Designing a helical minibinder for FliS

The target is the flagellar secretion chaperone FliS from Gammaproteobacteria.

Target sequence: MLDFAQGYQAYQHTSVNVKASGADIHSLVLMLFEGFLDELARVEGHIQAKRFDKKAAGVEKLLKILGGLDASLDQEKGGEVALNMHNLYQHCGHSILRASMKNNIAELEHVREVMTNLQEGWQGLLNKA

Starting binder sequence: MSEELLDAVIKTIGRYLAARKGLIYQLAREKDPKKRKKIKKKIKELKKKFKKKMIKMVKEYKQ

The predicted pose of the binder on its target:
Amino acid sequence: MLDFAQGYQAYQHTSVNVKASGADIHSLVLMLFEGFLDELARVEGHIQAKRFDKKAAGVEKLLKILGGLDASLDQEKGGEVALNMHNLYQHCGHSILRASMKNNIAELEHVREVMTNLQEGWQGLLNKA
Amino acid sequence: MSEELLDAVIKTIGRYLAARKGLIYQLAREKDPKKRKKIKKKIKELKKKFKKKMIKMVKEYKQ
Repeated sequence: MLDFAQGYQAYQHTSVNVKASGADIHSLVLMLFEGFLDELARVEGHIQAKRFDKKAAGVEKLLKILGGLDASLDQEKGGEVALNMHNLYQHCGHSILRASMKNNIAELEHVREVMTNLQEGWQGLLNKA
Repeated sequence: MSEELLDAVIKTIGRYLAARKGLIYQLAREKDPKKRKKIKKKIKELKKKFKKKMIKMVKEYKQ
């Protein structure tokens, strides 16, 4: 029930953004999710292999992608859904920083789950549109 | 393909975030209501230009 209500709210926000910016904003968001998940897997590998210089570069890329996703939000017209998405991206960013500081990938599994769910939800909205 | 486009998109995001951070810092220091309004307008225009550039990059990739 909670997941359905959050999905419906995300759908409403997404529909408004599509009307204002066209279907191409959806493609950008999906590409950013895909790029995030690919880079996250690379960062996990860098941590496990103790390649800390490459880990730092990868973490920077992850944080930039989150910034781009956050910038795609219409906070003035998106209301509570836009605020919830903003907070979720901030939470993921904090988790990535903690994982990098501790060289512990445990928190990255949660980040992957969140971002995968968002990617699937975003794709589902596109398919229904 | 997608690595080259993703790298370009990430660089564009990075430049946007840096420029936005500078304007937010200016806004935090500015007390004159008229100057604050101009800075807020610059922030809005920066975001609009950023979104247009990002969409253009994605369109060119799909071709």

All structures and effects on binding described here are computed predictions, not measurements.

Trial 1 makes the binder changes I13D and I55K, and the result ranks far worse than the start. Originally I13 lies against target K64 and G68, and I55 against target D24; the variant has no reliable placement. Both new charges look complementary to a neighbor, so nonpolar packing may matter more than charge pairing at one or both sites.

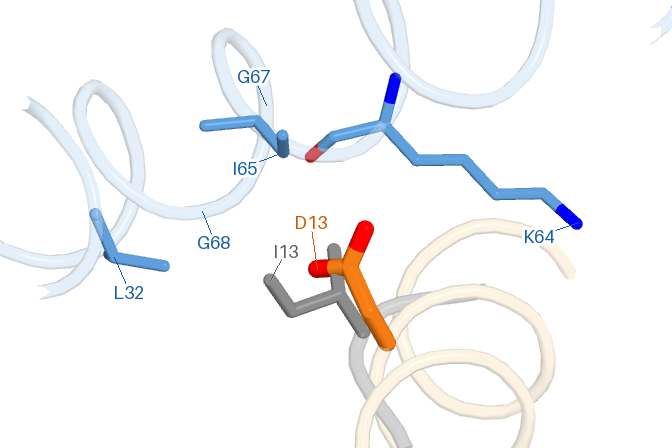
I13D laid onto the earlier pose near target K64, I65 and G68, with the old side chain gray, the new one orange and target residues blue. The close-ups each come from a single predicted structure, whose polar contacts are dashed; a bond that most other predictions lack is treated as absent in the text.

Trial 2 pairs E3D with M54Y and is strongly disfavored by the calculation, which cannot settle on a complex. Binder E3 has no steady contact to lose, whereas M54 rests on target L28. A rigid, polar-tipped ring may fit poorly there, though the changes are not separated.

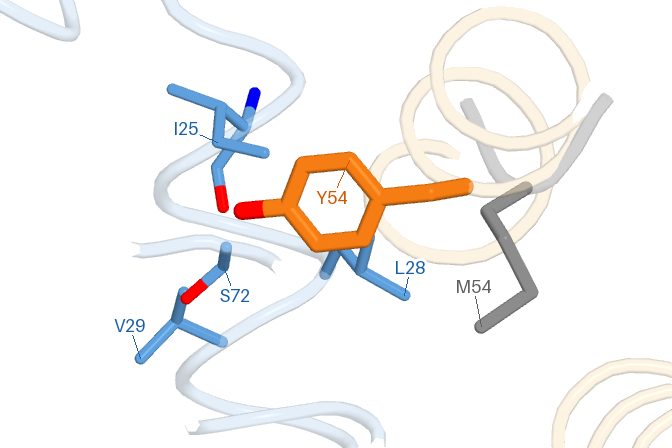
M54Y overlaid on the earlier pose beside target I25, L28 and S72.

Trial 3, with K51L and M54L, ranks better and becomes the running best. Binder K51 touches only target S72, while L51 also reaches T14 and V18, and position 54 keeps its contact with target L28. Leucine plausibly suits the nonpolar surface around V18 better than lysine, but either change could contribute.

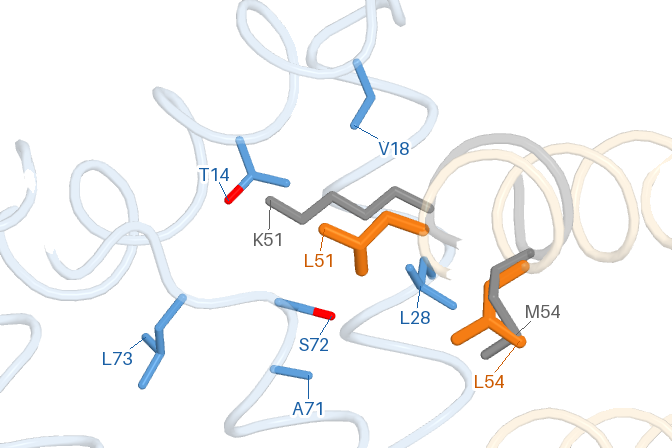
K51L and M54L among target T14, V18, L28 and S72.

Trial 4 introduces I10R and L54Y, leaving the design far less likely to bind, by the model. No dependable pose replaces the packing of binder I10 on target K61, K64 and I65, or of L54 on target L28. Arginine would bring positive charge next to lysines, and tyrosine at 54 is again suspect.

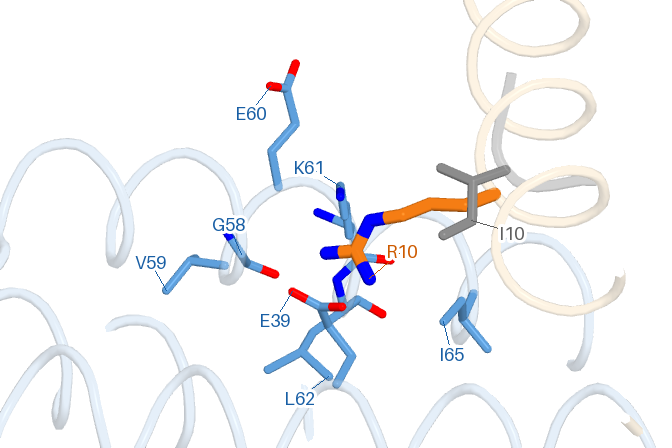
I10R superimposed on the earlier pose near target K61 and I65.

Trial 5 combines I13Y, L17Y and V58W and ranks far worse, with no trustworthy complex. In the running best, these positions meet target K64 and G68, G67, and M31, respectively. Glycines let a partner helix approach closely, so large rings may hold the surfaces apart.

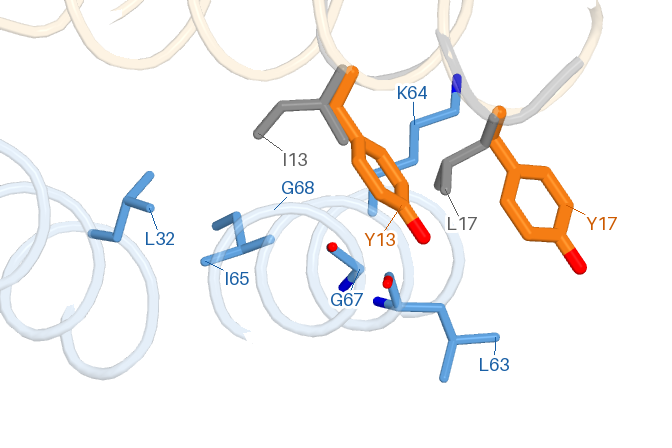
I13Y and L17Y laid onto the earlier pose by target K64, G67 and G68.

Trial 6 tests K52E, which ranks about level and is not kept. Both binder side chains lean on target V18, suggesting that this contact uses the carbon stem and cares little about the terminal charge.

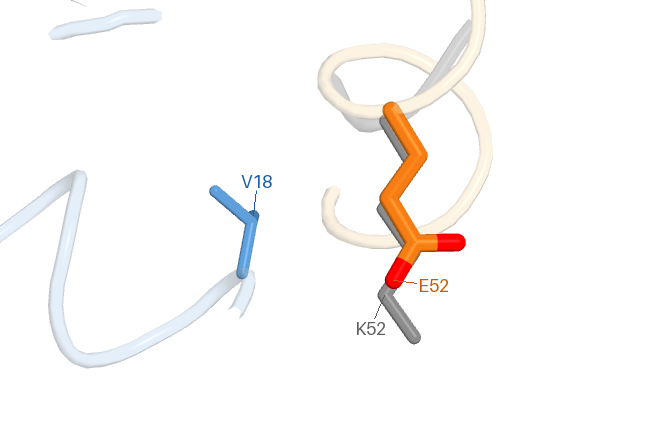
K52E beside target V18.

Trial 7 makes L51A, and the calculation disfavors it. Binder L51 spans target T14, V18 and S72, while alanine only grazes V18. This single change supports the need for a side chain long enough to cover that patch.

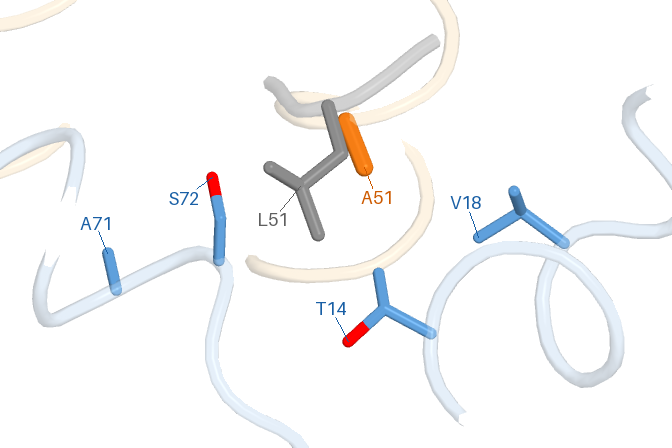
L51A with target T14, V18, A71 and S72.

Trial 8 brings K44R and F50L, ranks far better, and gives the new running best. Binder R44 forms a salt bridge with target E76, just as lysine does. F50 skims target G68 and A71, L50 skims only A71, and binder K47 loses its hydrogen bond to the A71 backbone. These contacts do not explain the gain.

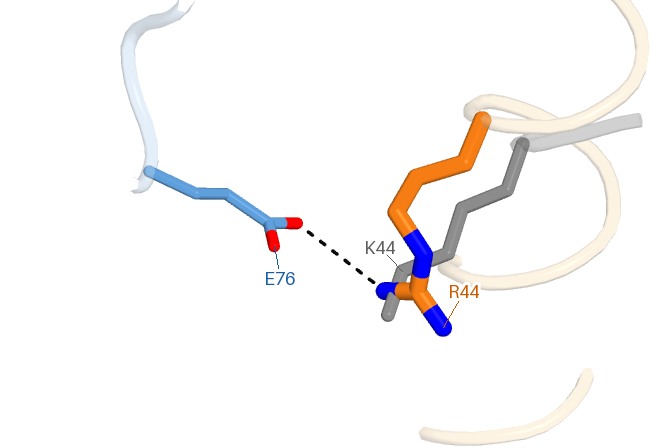
K44R next to target E76.

Trial 9, K38E, leaves the ranking essentially unchanged and is not adopted. Neither residue at this binder position holds a steady target contact, which probably explains the indifference to charge.

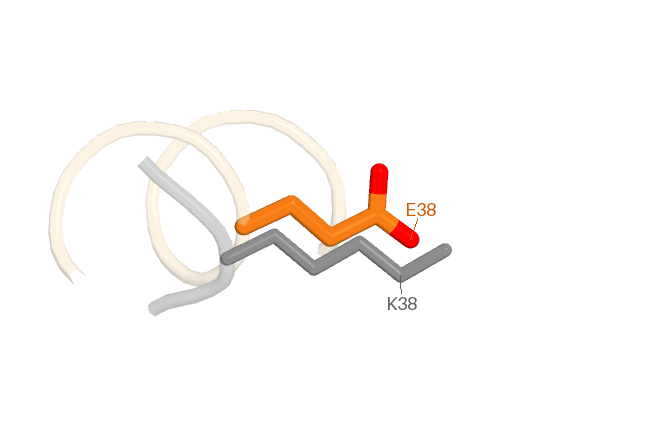
K38E, with no target residue close enough to be drawn.

Trial 10 makes M1P, which is favored by the calculation and carried forward. At the binder's N-terminus, methionine touches only target M31, whereas proline covers M31, E34 and G35. Its compact ring may seat the start of the first helix more snugly, even though binder V58 loses contact with M31.

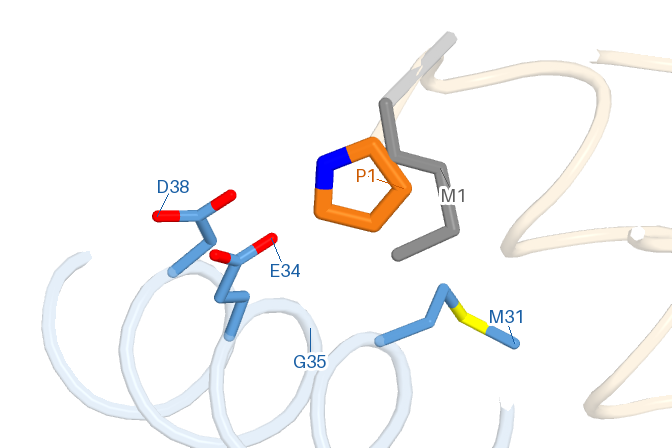
M1P against target M31, E34 and G35.

Trial 11 tries R44F and ranks about the same, so arginine stays. The salt bridge to target E76 gives way to a glancing contact with target N17. The bridge therefore looks dispensable, hinting that F50L matters in trial 8, although it is never tested alone.

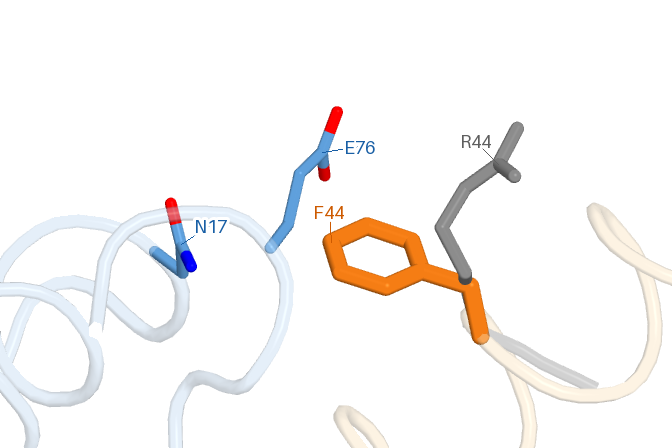
R44F with target N17 and E76.

Trial 12 joins P1Q with L17E and is strongly disfavored by the calculation. Binder Q1 retains none of proline's steady contacts. Where L17 packs against target K64 and G67, glutamate merely brushes L63, K64 and G67. Elsewhere, binder V58 gains target S27 and L28, and the bridge from R44 to target E76 disappears. A charge at 17 may be a poor substitute for nonpolar cover, even near a lysine.

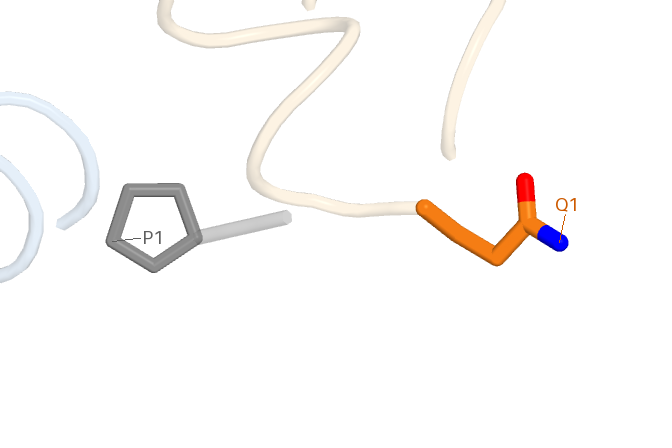
P1Q with the old binder laid onto the new pose and no target residue near enough to draw.

Trial 13 combines P1Q with L51M, ranks about level, and is not retained. Position 1 again loses its contacts, while binder M51 meets target T14 and S72 in place of leucine's V18 and S72. Binder I55 gains target A20, V58 gains L28, and K48 loses V18. Since P1Q is tolerated here, L17E is the likelier cause of the drop in trial 12, unless methionine is compensating.

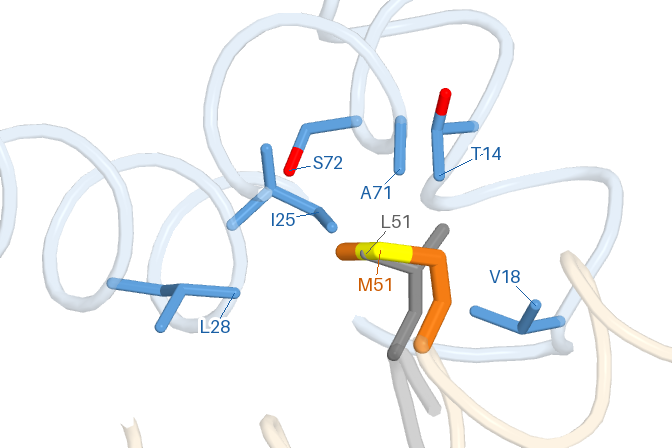
L51M near target T14, V18 and S72.

Trial 14 makes I13L, K52L and L54A, and by the model the design is much less likely to bind. Binder L13 keeps target G68 but loses K64, and L52 has only a faint touch on target V18, where lysine packs. A54 still meets target L28, with a much smaller side chain. Thinner packing is a plausible cause, but no single change can be blamed.

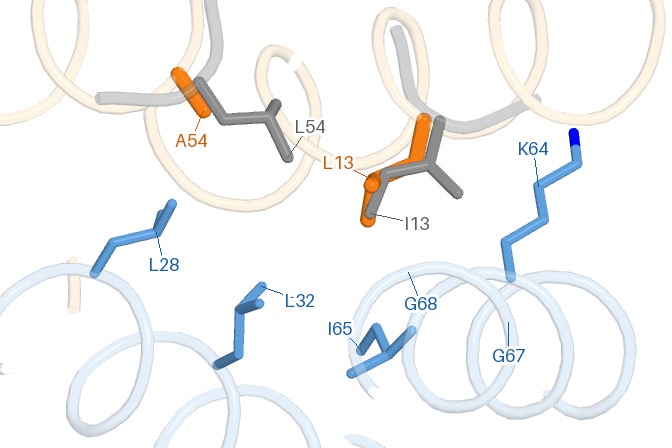
I13L and L54A with target L28, K64 and G68.

Trial 15, comprising K47R, K52I and L54K, ranks far worse and yields no convincing pose. In the running best, binder K47 rests on target A71 and hydrogen bonds to the L73 backbone, K52 contacts V18, and L54 contacts L28. Burying a charge against L28 would be costly, though arginine might also disturb the backbone bond.

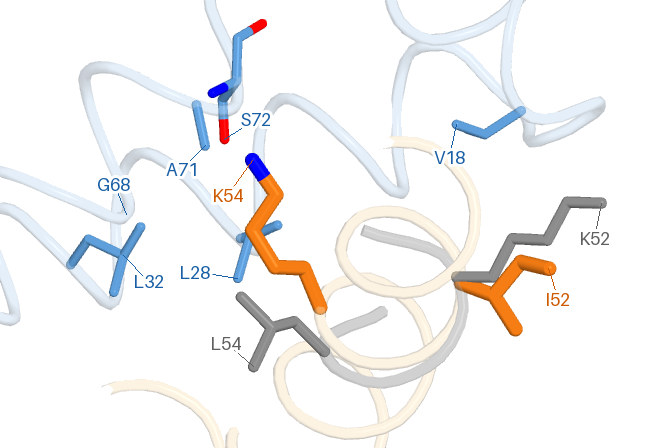
L54K and K52I overlaid on the earlier pose near target V18, L28 and S72.

Trial 16 applies L5F, K11E and K52E, and it ranks better, becoming the running best. Binder F5 packs on target M31, where L5 by now has no steady contact. Position 11 stays free of steady contacts, and 52 remains on target V18. Binder E3, I55 and V58 also pick up target R42, L28 and S27, respectively. With K52E neutral in trial 6, the ring against methionine is an appealing explanation, but the shift in overall charge could also help.

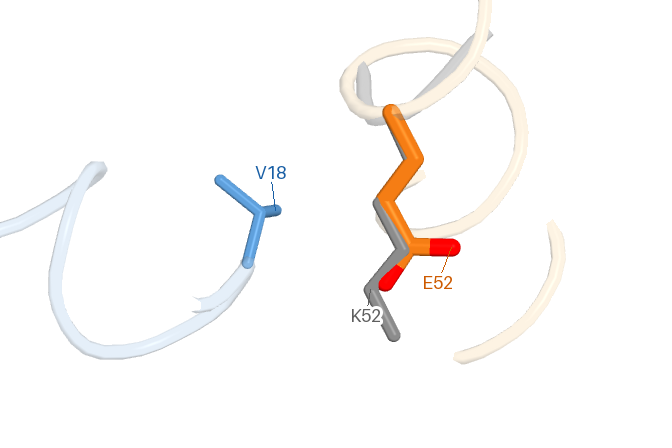
K52E alongside target V18.

Trial 17 tests L17I, which the calculation neither favors nor disfavors, so leucine stays. Binder I17 keeps target K64 but gives up G67, suggesting that a similarly sized aliphatic residue is enough here.

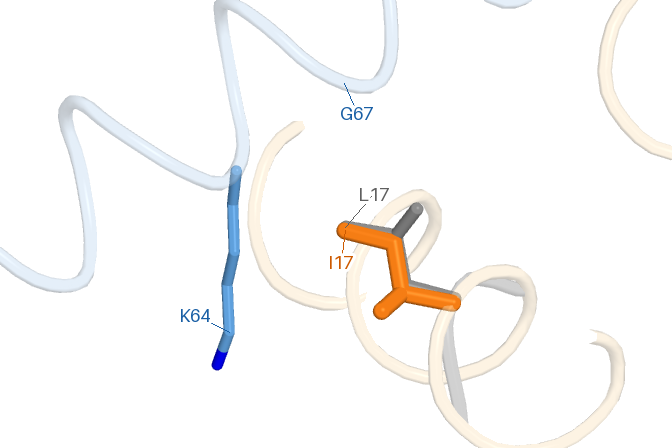
L17I beside target K64 and G67.

The best design overall comes from trial 16 and carries M1P, L5F, K11E, K44R, F50L, K51L, K52E and M54L. It ranks far better than the start, with a confidently predicted interface.

Final binder sequence: PSEEFLDAVIETIGRYLAARKGLIYQLAREKDPKKRKKIKKKIRELKKKLLEKLIKMVKEYKQ

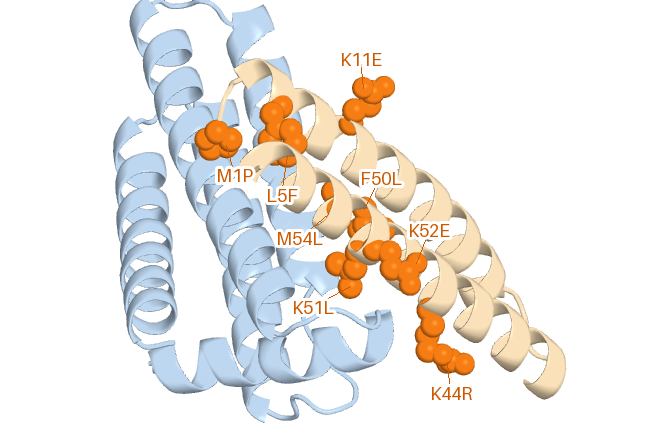
The final complex, with the target pale blue, the binder pale orange and the changed side chains as orange spheres.

The predictions favor a largely nonpolar face spread over both binder helices. On the first, aliphatic I10, I13 and L17 cover the target stretch from K61 to G68, while F5 and V9 meet M31 and L6 meets G35. Proline is favored over methionine at position 1, though it is not indispensable. On the second helix, position 51 needs a substantial nonpolar residue such as leucine for target V18 and S72, and L54, I55 and V58 gather around target L28.

Polar contacts complete the modelled interface: binder E3 with target R42, D7 with K61, K59 with D24, and K47 with the backbone of A71 and L73. None is tested in isolation. Binder positions 38 and 52 tolerate charge reversal, and 44 can do without its salt bridge.

The calculations argue against alanine at 51. They also disfavor variants with charges at 10, 13, 17, 54 or 55, large rings at 13, 17, 54 or 58, or alanine at 54, although these warnings all come from combined changes. What they favor at these core positions is medium-sized aliphatic side chains, even where a nearby target charge seems to invite a salt bridge.